# Substitutions in a minibinder against a cupin type-2 domain-containing protein

The target was a cupin type-2 domain-containing protein from Pseudomonadota.

Target sequence: MDDQRIMQRTSHLHVNSADVVPEVINRVEGVEEQGHVTVKKMAVGEHILFLEVFRKKGLIDPVHKHMDHETVAYLISGKMRLVIGGEEFIATAGSSWVHPVGVEHYSEALEDCLQVEVKSPPRKTWE

Starting binder sequence: GKTVDDVKREAMRKSPKEEMPYLKKRAKQNKANGNKPGSQTKEEKKEYKAAQKRSKKRVKKAVEKFLKANQ

Structure prediction before any mutation:
Amino acid sequence: MDDQRIMQRTSHLHVNSADVVPEVINRVEGVEEQGHVTVKKMAVGEHILFLEVFRKKGLIDPVHKHMDHETVAYLISGKMRLVIGGEEFIATAGSSWVHPVGVEHYSEALEDCLQVEVKSPPRKTWE
Amino acid sequence: GKTVDDVKREAMRKSPKEEMPYLKKRAKQNKANGNKPGSQTKEEKKEYKAAQKRSKKRVKKAVEKFLKANQ
């Protein structure tokens, strides 16, 4: 398996989110994002990628999947409609969820959302 | 007023419901086959691409209808 999208590890050992410049995301897994979403690369370790993600109300991640990593997420604030492996959920502040390898998922931001995403192994999926 | 981007989002919002039979079939397949990196079969890849095409087609039709109605 070719790991062409392995991310370079961050050189800093500590950072505050206030000091990280957000990157606007236009695609995920080759599929166009529907709305406004930004990501902050908070830490890229050897085995774990830690992202802070802001999703503007109405942002839709169309149905997609990841074949080379799993993602665990935690919602800091806001409300999201999730569909994971054919099951539907409403996430609120304090919710966590998993996107297992190979499992189709979808999300919609029902409010402005701030969340964390943790990916292992580290993979850049926003292309 | 309503924009093309609004129409796209409205159409995409319906996609999980419209694709639920596919999603449930995939959930059953995933449970039976395990979820391993790089383990997607040729048939699973084809079905995934077909589902993406169906979604894109529905969005395209919604946008075309919107643009025609606002000529």

All structures and outcomes below were computed predictions, not laboratory measurements.

## R26->D and N35->I

In binder helix 1, R26 formed a salt bridge with target E104, hydrogen-bonded to the target G102 backbone and lay near target K65. Binder loop residue N35 grazed target V103. With both substitutions, the predicted hold on the target was far looser than for the starting design, which remained the template. No reliable pose emerged. Aspartate may have repelled target E104, although neither substitution was tested alone.

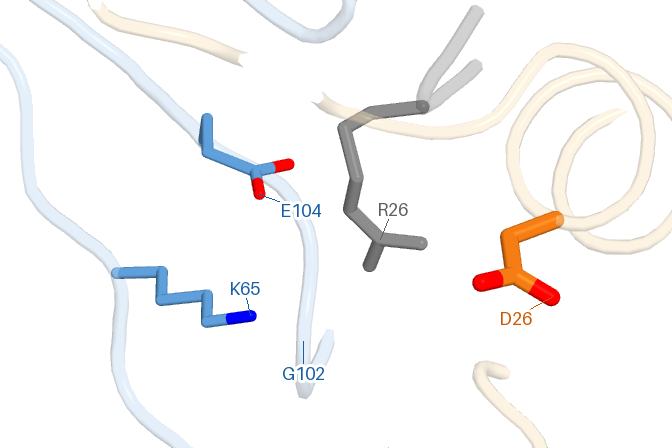
R26->D overlaid on the template pose, with the old side chain gray, the new one orange, and target K65, G102 and E104 blue. Dashes in these pictures mark polar contacts in a single prediction; the text follows the consensus of the predictions, so the two can differ.

## N30->A

Binder N30, in helix 1, only brushed target G102, V103 and E104. Following its substitution by alanine, the binder was predicted to bind more tightly and became the template. A30 packed against target G102, suggesting that a methyl group suited this loop better than an unpaired amide. Among other shifts, binder R9 gained hydrogen bonds to the backbone of target Q34 and G58.

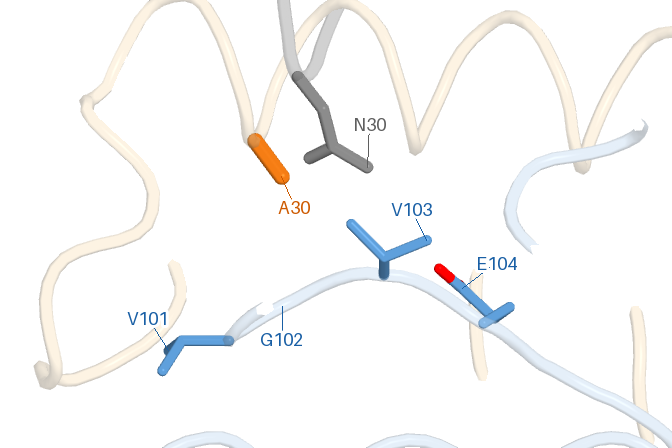
N30->A beside target V101, G102, V103 and E104.

## K8->E and P16->L

In helix 1, binder K8 scarcely reached target Q34, while P16 rested on target strand residues V83 and Y106. Predicted binding worsened greatly with this pair of substitutions. The binder could not be placed with confidence. Leucine may have been too long for the site, but the charge reversal at position 8 could also have contributed.

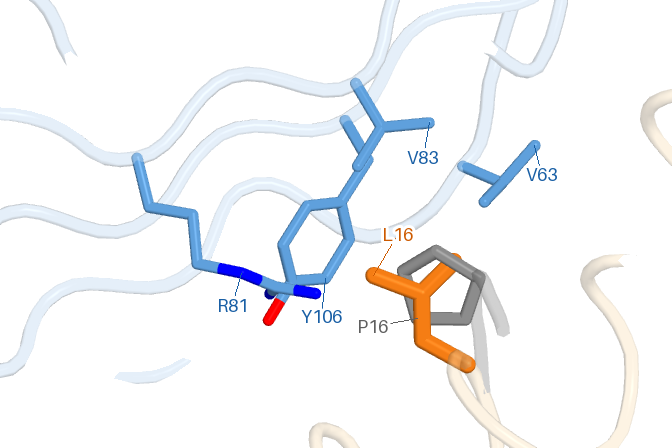
P16->L beside target V63, R81, V83 and Y106.

## L23->F and K24->Q

Binder L23 and K24, both in helix 1, lay against target E104 and G86, respectively. The modelled complex bearing both substitutions was far looser than the template's. Both contacts persisted and F23 also reached target V63, but binder R26 lost its salt bridge and R9 its hydrogen bonds. The larger ring may have nudged the helix out of position, although glutamine's role was unresolved.

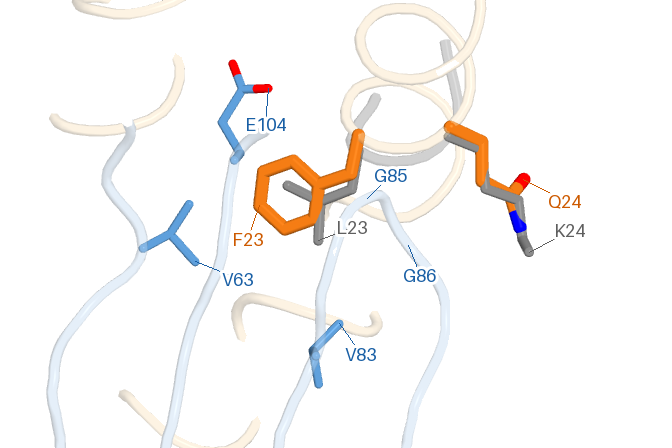
L23->F and K24->Q beside target V63, G86 and E104.

## A27->W

Binder A27, in helix 1, sat against target G85. With tryptophan there, the complex was expected to form far less readily. No dependable binding mode was found. Glycine lets a helix approach closely, which probably left no room for an indole ring.

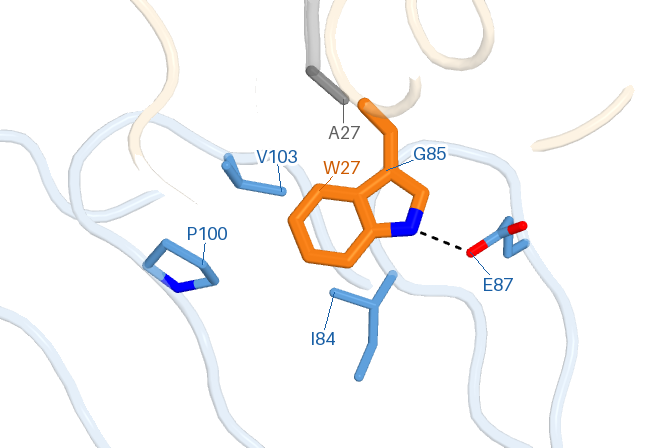
A27->W beside target I84, G85, P100 and V103.

## M20->L

Binder M20, in helix 1, contacted target loop residue G86. Leucine sharply reduced predicted engagement relative to the template. The pose was uncertain, so contacts offered no explanation. Flexible, unbranched methionine may have fitted a surface that branched leucine could not, despite their similar hydrophobicity.

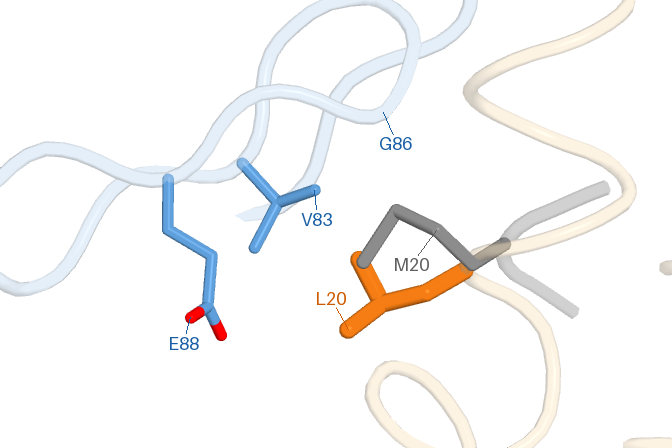
M20->L beside target V83, G86 and E88.

## K8->L and M12->L

In helix 1, binder M12 packed against target Q34, which K8 only skimmed. The two leucines made the predicted hold far looser. L8 remained peripheral and L12 touched target Q34, I60 and P62, while binder Q40 lost a hydrogen bond to target K65. These modest changes did not explain so large a decline.

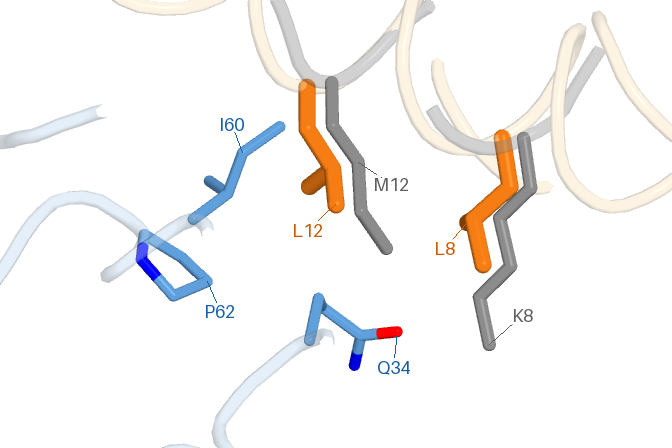
M12->L and K8->L beside target Q34, I60 and P62.

## Y48->R

From helix 2, binder Y48 lay across target H64, K65 and E104. Following substitution by arginine, the binder was predicted to bind far less tightly. It adopted no well-defined pose. Losing aromatic packing and bringing a positive charge toward target K65 were both plausible causes.

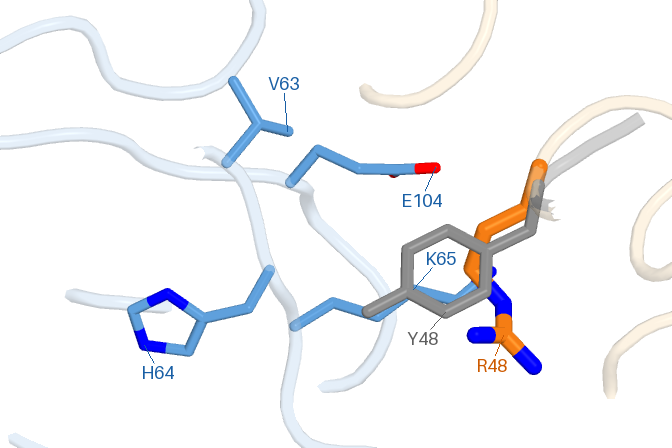
Y48->R overlaid on the template pose, beside target H64, K65 and E104.

## R9->L and A27->I

In helix 1, binder R9 hydrogen-bonded to the backbone of target Q34 and G58, and A27 touched target G85. Computed binding worsened greatly in this variant. Its placement was unreliable. A leucine side chain cannot donate hydrogen bonds, and isoleucine may have crowded target G85, so either could have been responsible.

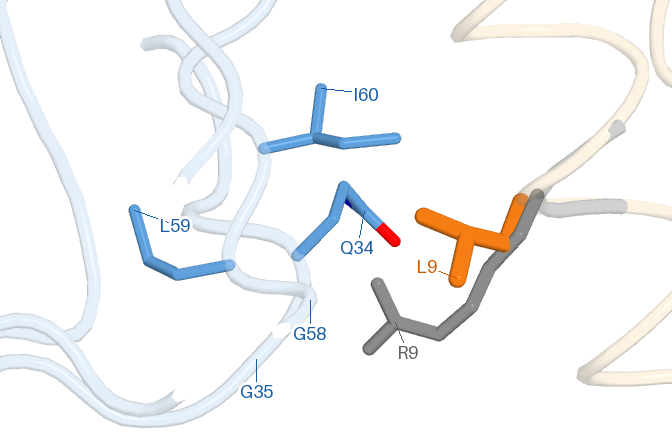
R9->L overlaid on the template pose, beside target Q34, G58 and I60.

## M12->Q and Y48->E

Binder M12 contacted target Q34 from helix 1, and Y48 covered target H64, K65 and E104 from helix 2. The doubly substituted complex was predicted to be far looser. No credible pose remained. As with Y48->R, loss of the ring was a likely factor, and glutamate may have repelled target E104, but the effect of M12->Q was not isolated.

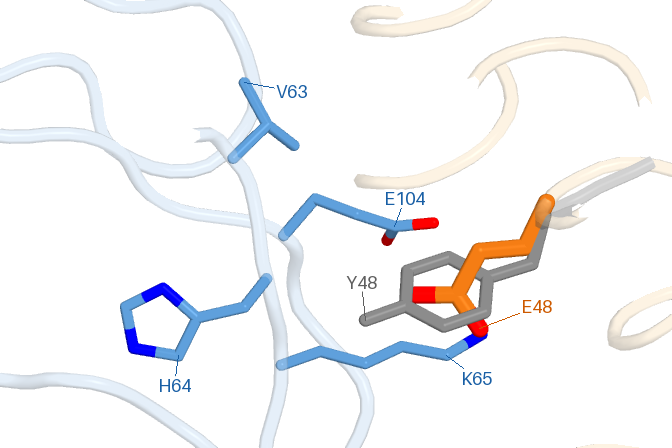
Y48->E overlaid on the template pose, beside target H64, K65 and E104.

## Y22->F

Binder Y22, in helix 1, both packed against and hydrogen-bonded to target E104. With phenylalanine there, the complex was expected to form less readily. F22 hardly touched that glutamate. Because only a hydroxyl was removed, the lost hydrogen bond was the likeliest cause.

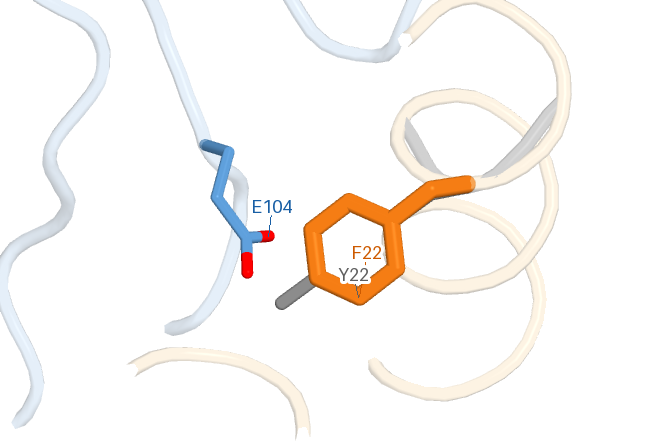
Y22->F beside target E104.

## N35->G

In the template, binder loop residue N35 rested on target P100 and hydrogen-bonded to the target V101 backbone. Glycine greatly reduced predicted engagement. G35 kept only a glancing contact with target V101, and binder R9 lost its hydrogen bonds. Removing the side chain probably released an anchor and made the loop more mobile.

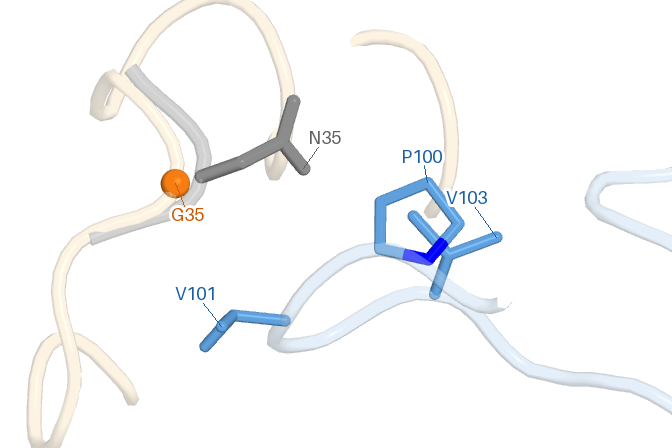
N35->G beside target P100, V101 and V103.

## P16->D and Q40->L

Binder P16 met target V83 and Y106, while loop residue Q40 hydrogen-bonded to target K65 and touched target M67. Together, the substitutions left the predicted hold far looser. The binder's position was poorly defined. Burying a carboxylate against a hydrophobic patch was probably costly, though Q40->L may have added to the loss.

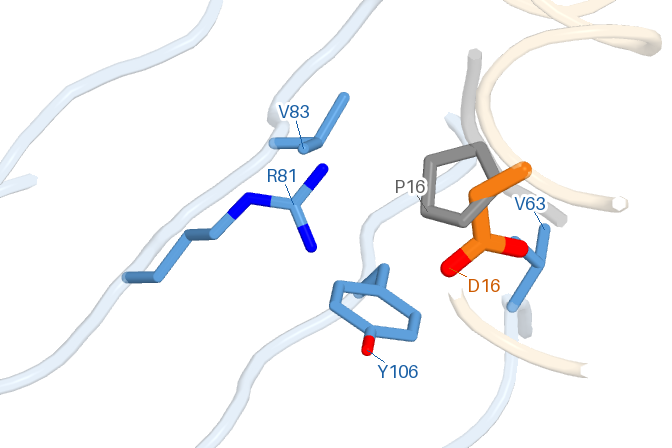
P16->D overlaid on the template pose, beside target V63, V83 and Y106.

## L23->P

Binder L23 leaned on target E104 from within helix 1. Following substitution by proline, the binder was predicted to bind far less tightly. No convincing pose was obtained. Lacking a backbone amide hydrogen, proline probably distorted the segment that presented binder Y22 and R26 to the target.

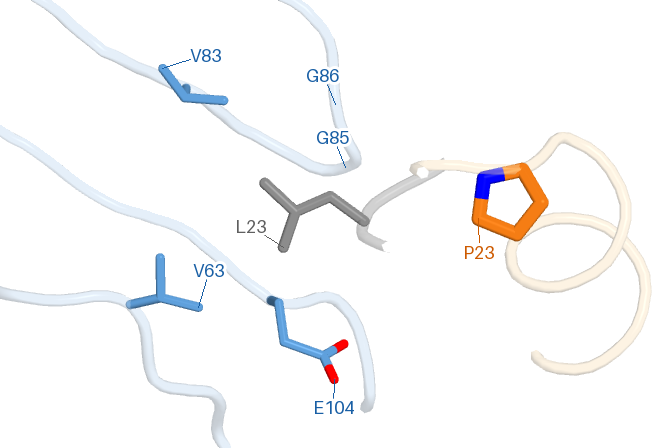
L23->P overlaid on the template pose, beside target V63, V83 and E104.

## P16->V and R26->S

Binder P16 sat on target V83 and Y106, and R26 paired with target E104 close to the like charge of target K65. Predicted binding improved, and both substitutions entered the template. V16 kept proline's contacts and added target V63, S26 hydrogen-bonded to target E104, and binder M20 reached target V83. Valine may have filled the hydrophobic patch better, while serine may have engaged the glutamate without repelling the lysine. Neither could be credited alone.

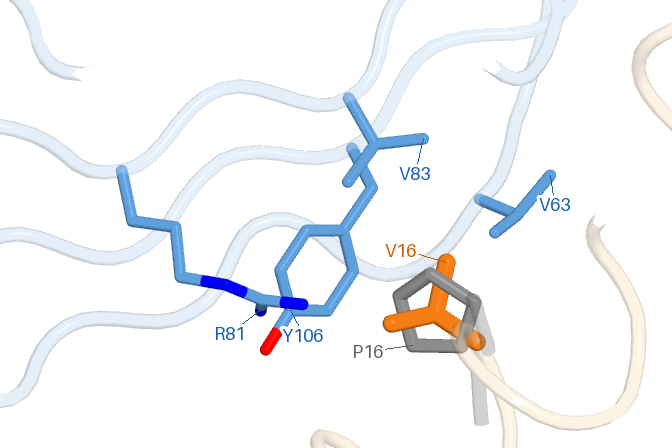
P16->V beside target V63, R81, V83 and Y106.

## M12->Y and Q40->G

Binder M12 now touched target Q34 and I60, and Q40 lay against target M67. The modelled complex bearing both substitutions was tighter, and this variant became the template. Y12 packed against target Q34 and P62, G40 largely withdrew from target M67, and binder Q52 gained a hydrogen bond to the target V63 backbone. Ring packing against proline or a more pliable loop could each have helped.

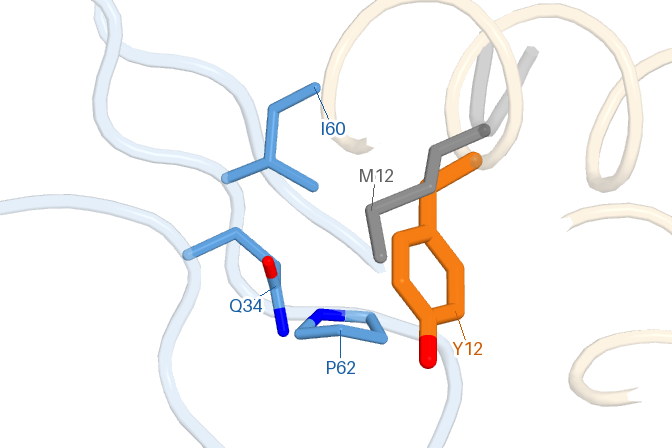
M12->Y beside target Q34, I60 and P62.

## R9->E and V16->I

In helix 1, binder R9 rested on target Q34 and I60, and V16 on target V63, V83 and Y106. With both replaced, the complex was expected to form far less readily. I16 kept the same partners, but E9 lay near target E108, and binder Q52 lost its hydrogen bond. Repulsion between the carboxylates was a plausible cause, although isoleucine's extra bulk could not be excluded.

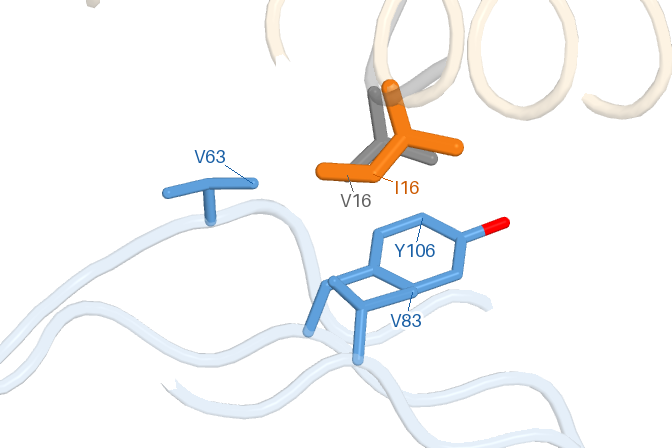
V16->I beside target V63, V83 and Y106.

## M12->Y, P16->V, R26->S, N30->A and Q40->G combined

The best design carried these five substitutions. It was predicted to bind far better than the starting design, and its interface was modelled with confidence.

Final binder sequence: GKTVDDVKREAYRKSVKEEMPYLKKSAKQAKANGNKPGSGTKEEKKEYKAAQKRSKKRVKKAVEKFLKANQ

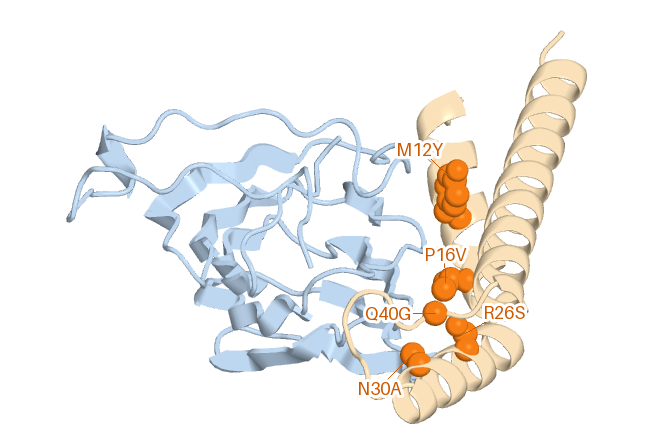
The whole final complex, with the target pale blue, the binder pale orange and the substituted side chains as orange spheres.

The predictions favored an interface carried mainly by binder helix 1. Valine at 16 and methionine at 20 covered the hydrophobic patch around target V83, while tyrosine at 12 met target Q34 and P62. Hydroxyl donors at 22 and 26, with leucine at 23, surrounded target E104. Alanines at 27 and 30 fitted against target G85 and G102. Binder R9 lay on target Q34 and I60, and binder R13 and K17, neither of which was varied, formed salt bridges with target E108 and E88. Beyond this helix, the predictions favored asparagine at 35 to engage the target backbone and tyrosine at 48 over target H64, K65 and E104.

Single substitutions argued against leucine at 20, loss of the hydroxyl at 22, proline at 23, a bulky ring at 27, glycine at 35 and arginine at 48. Acidic residues at 9, 16, 26 and 48, and aliphatic side chains larger than valine at 16, also appeared unfavorable, but were tested only alongside another substitution.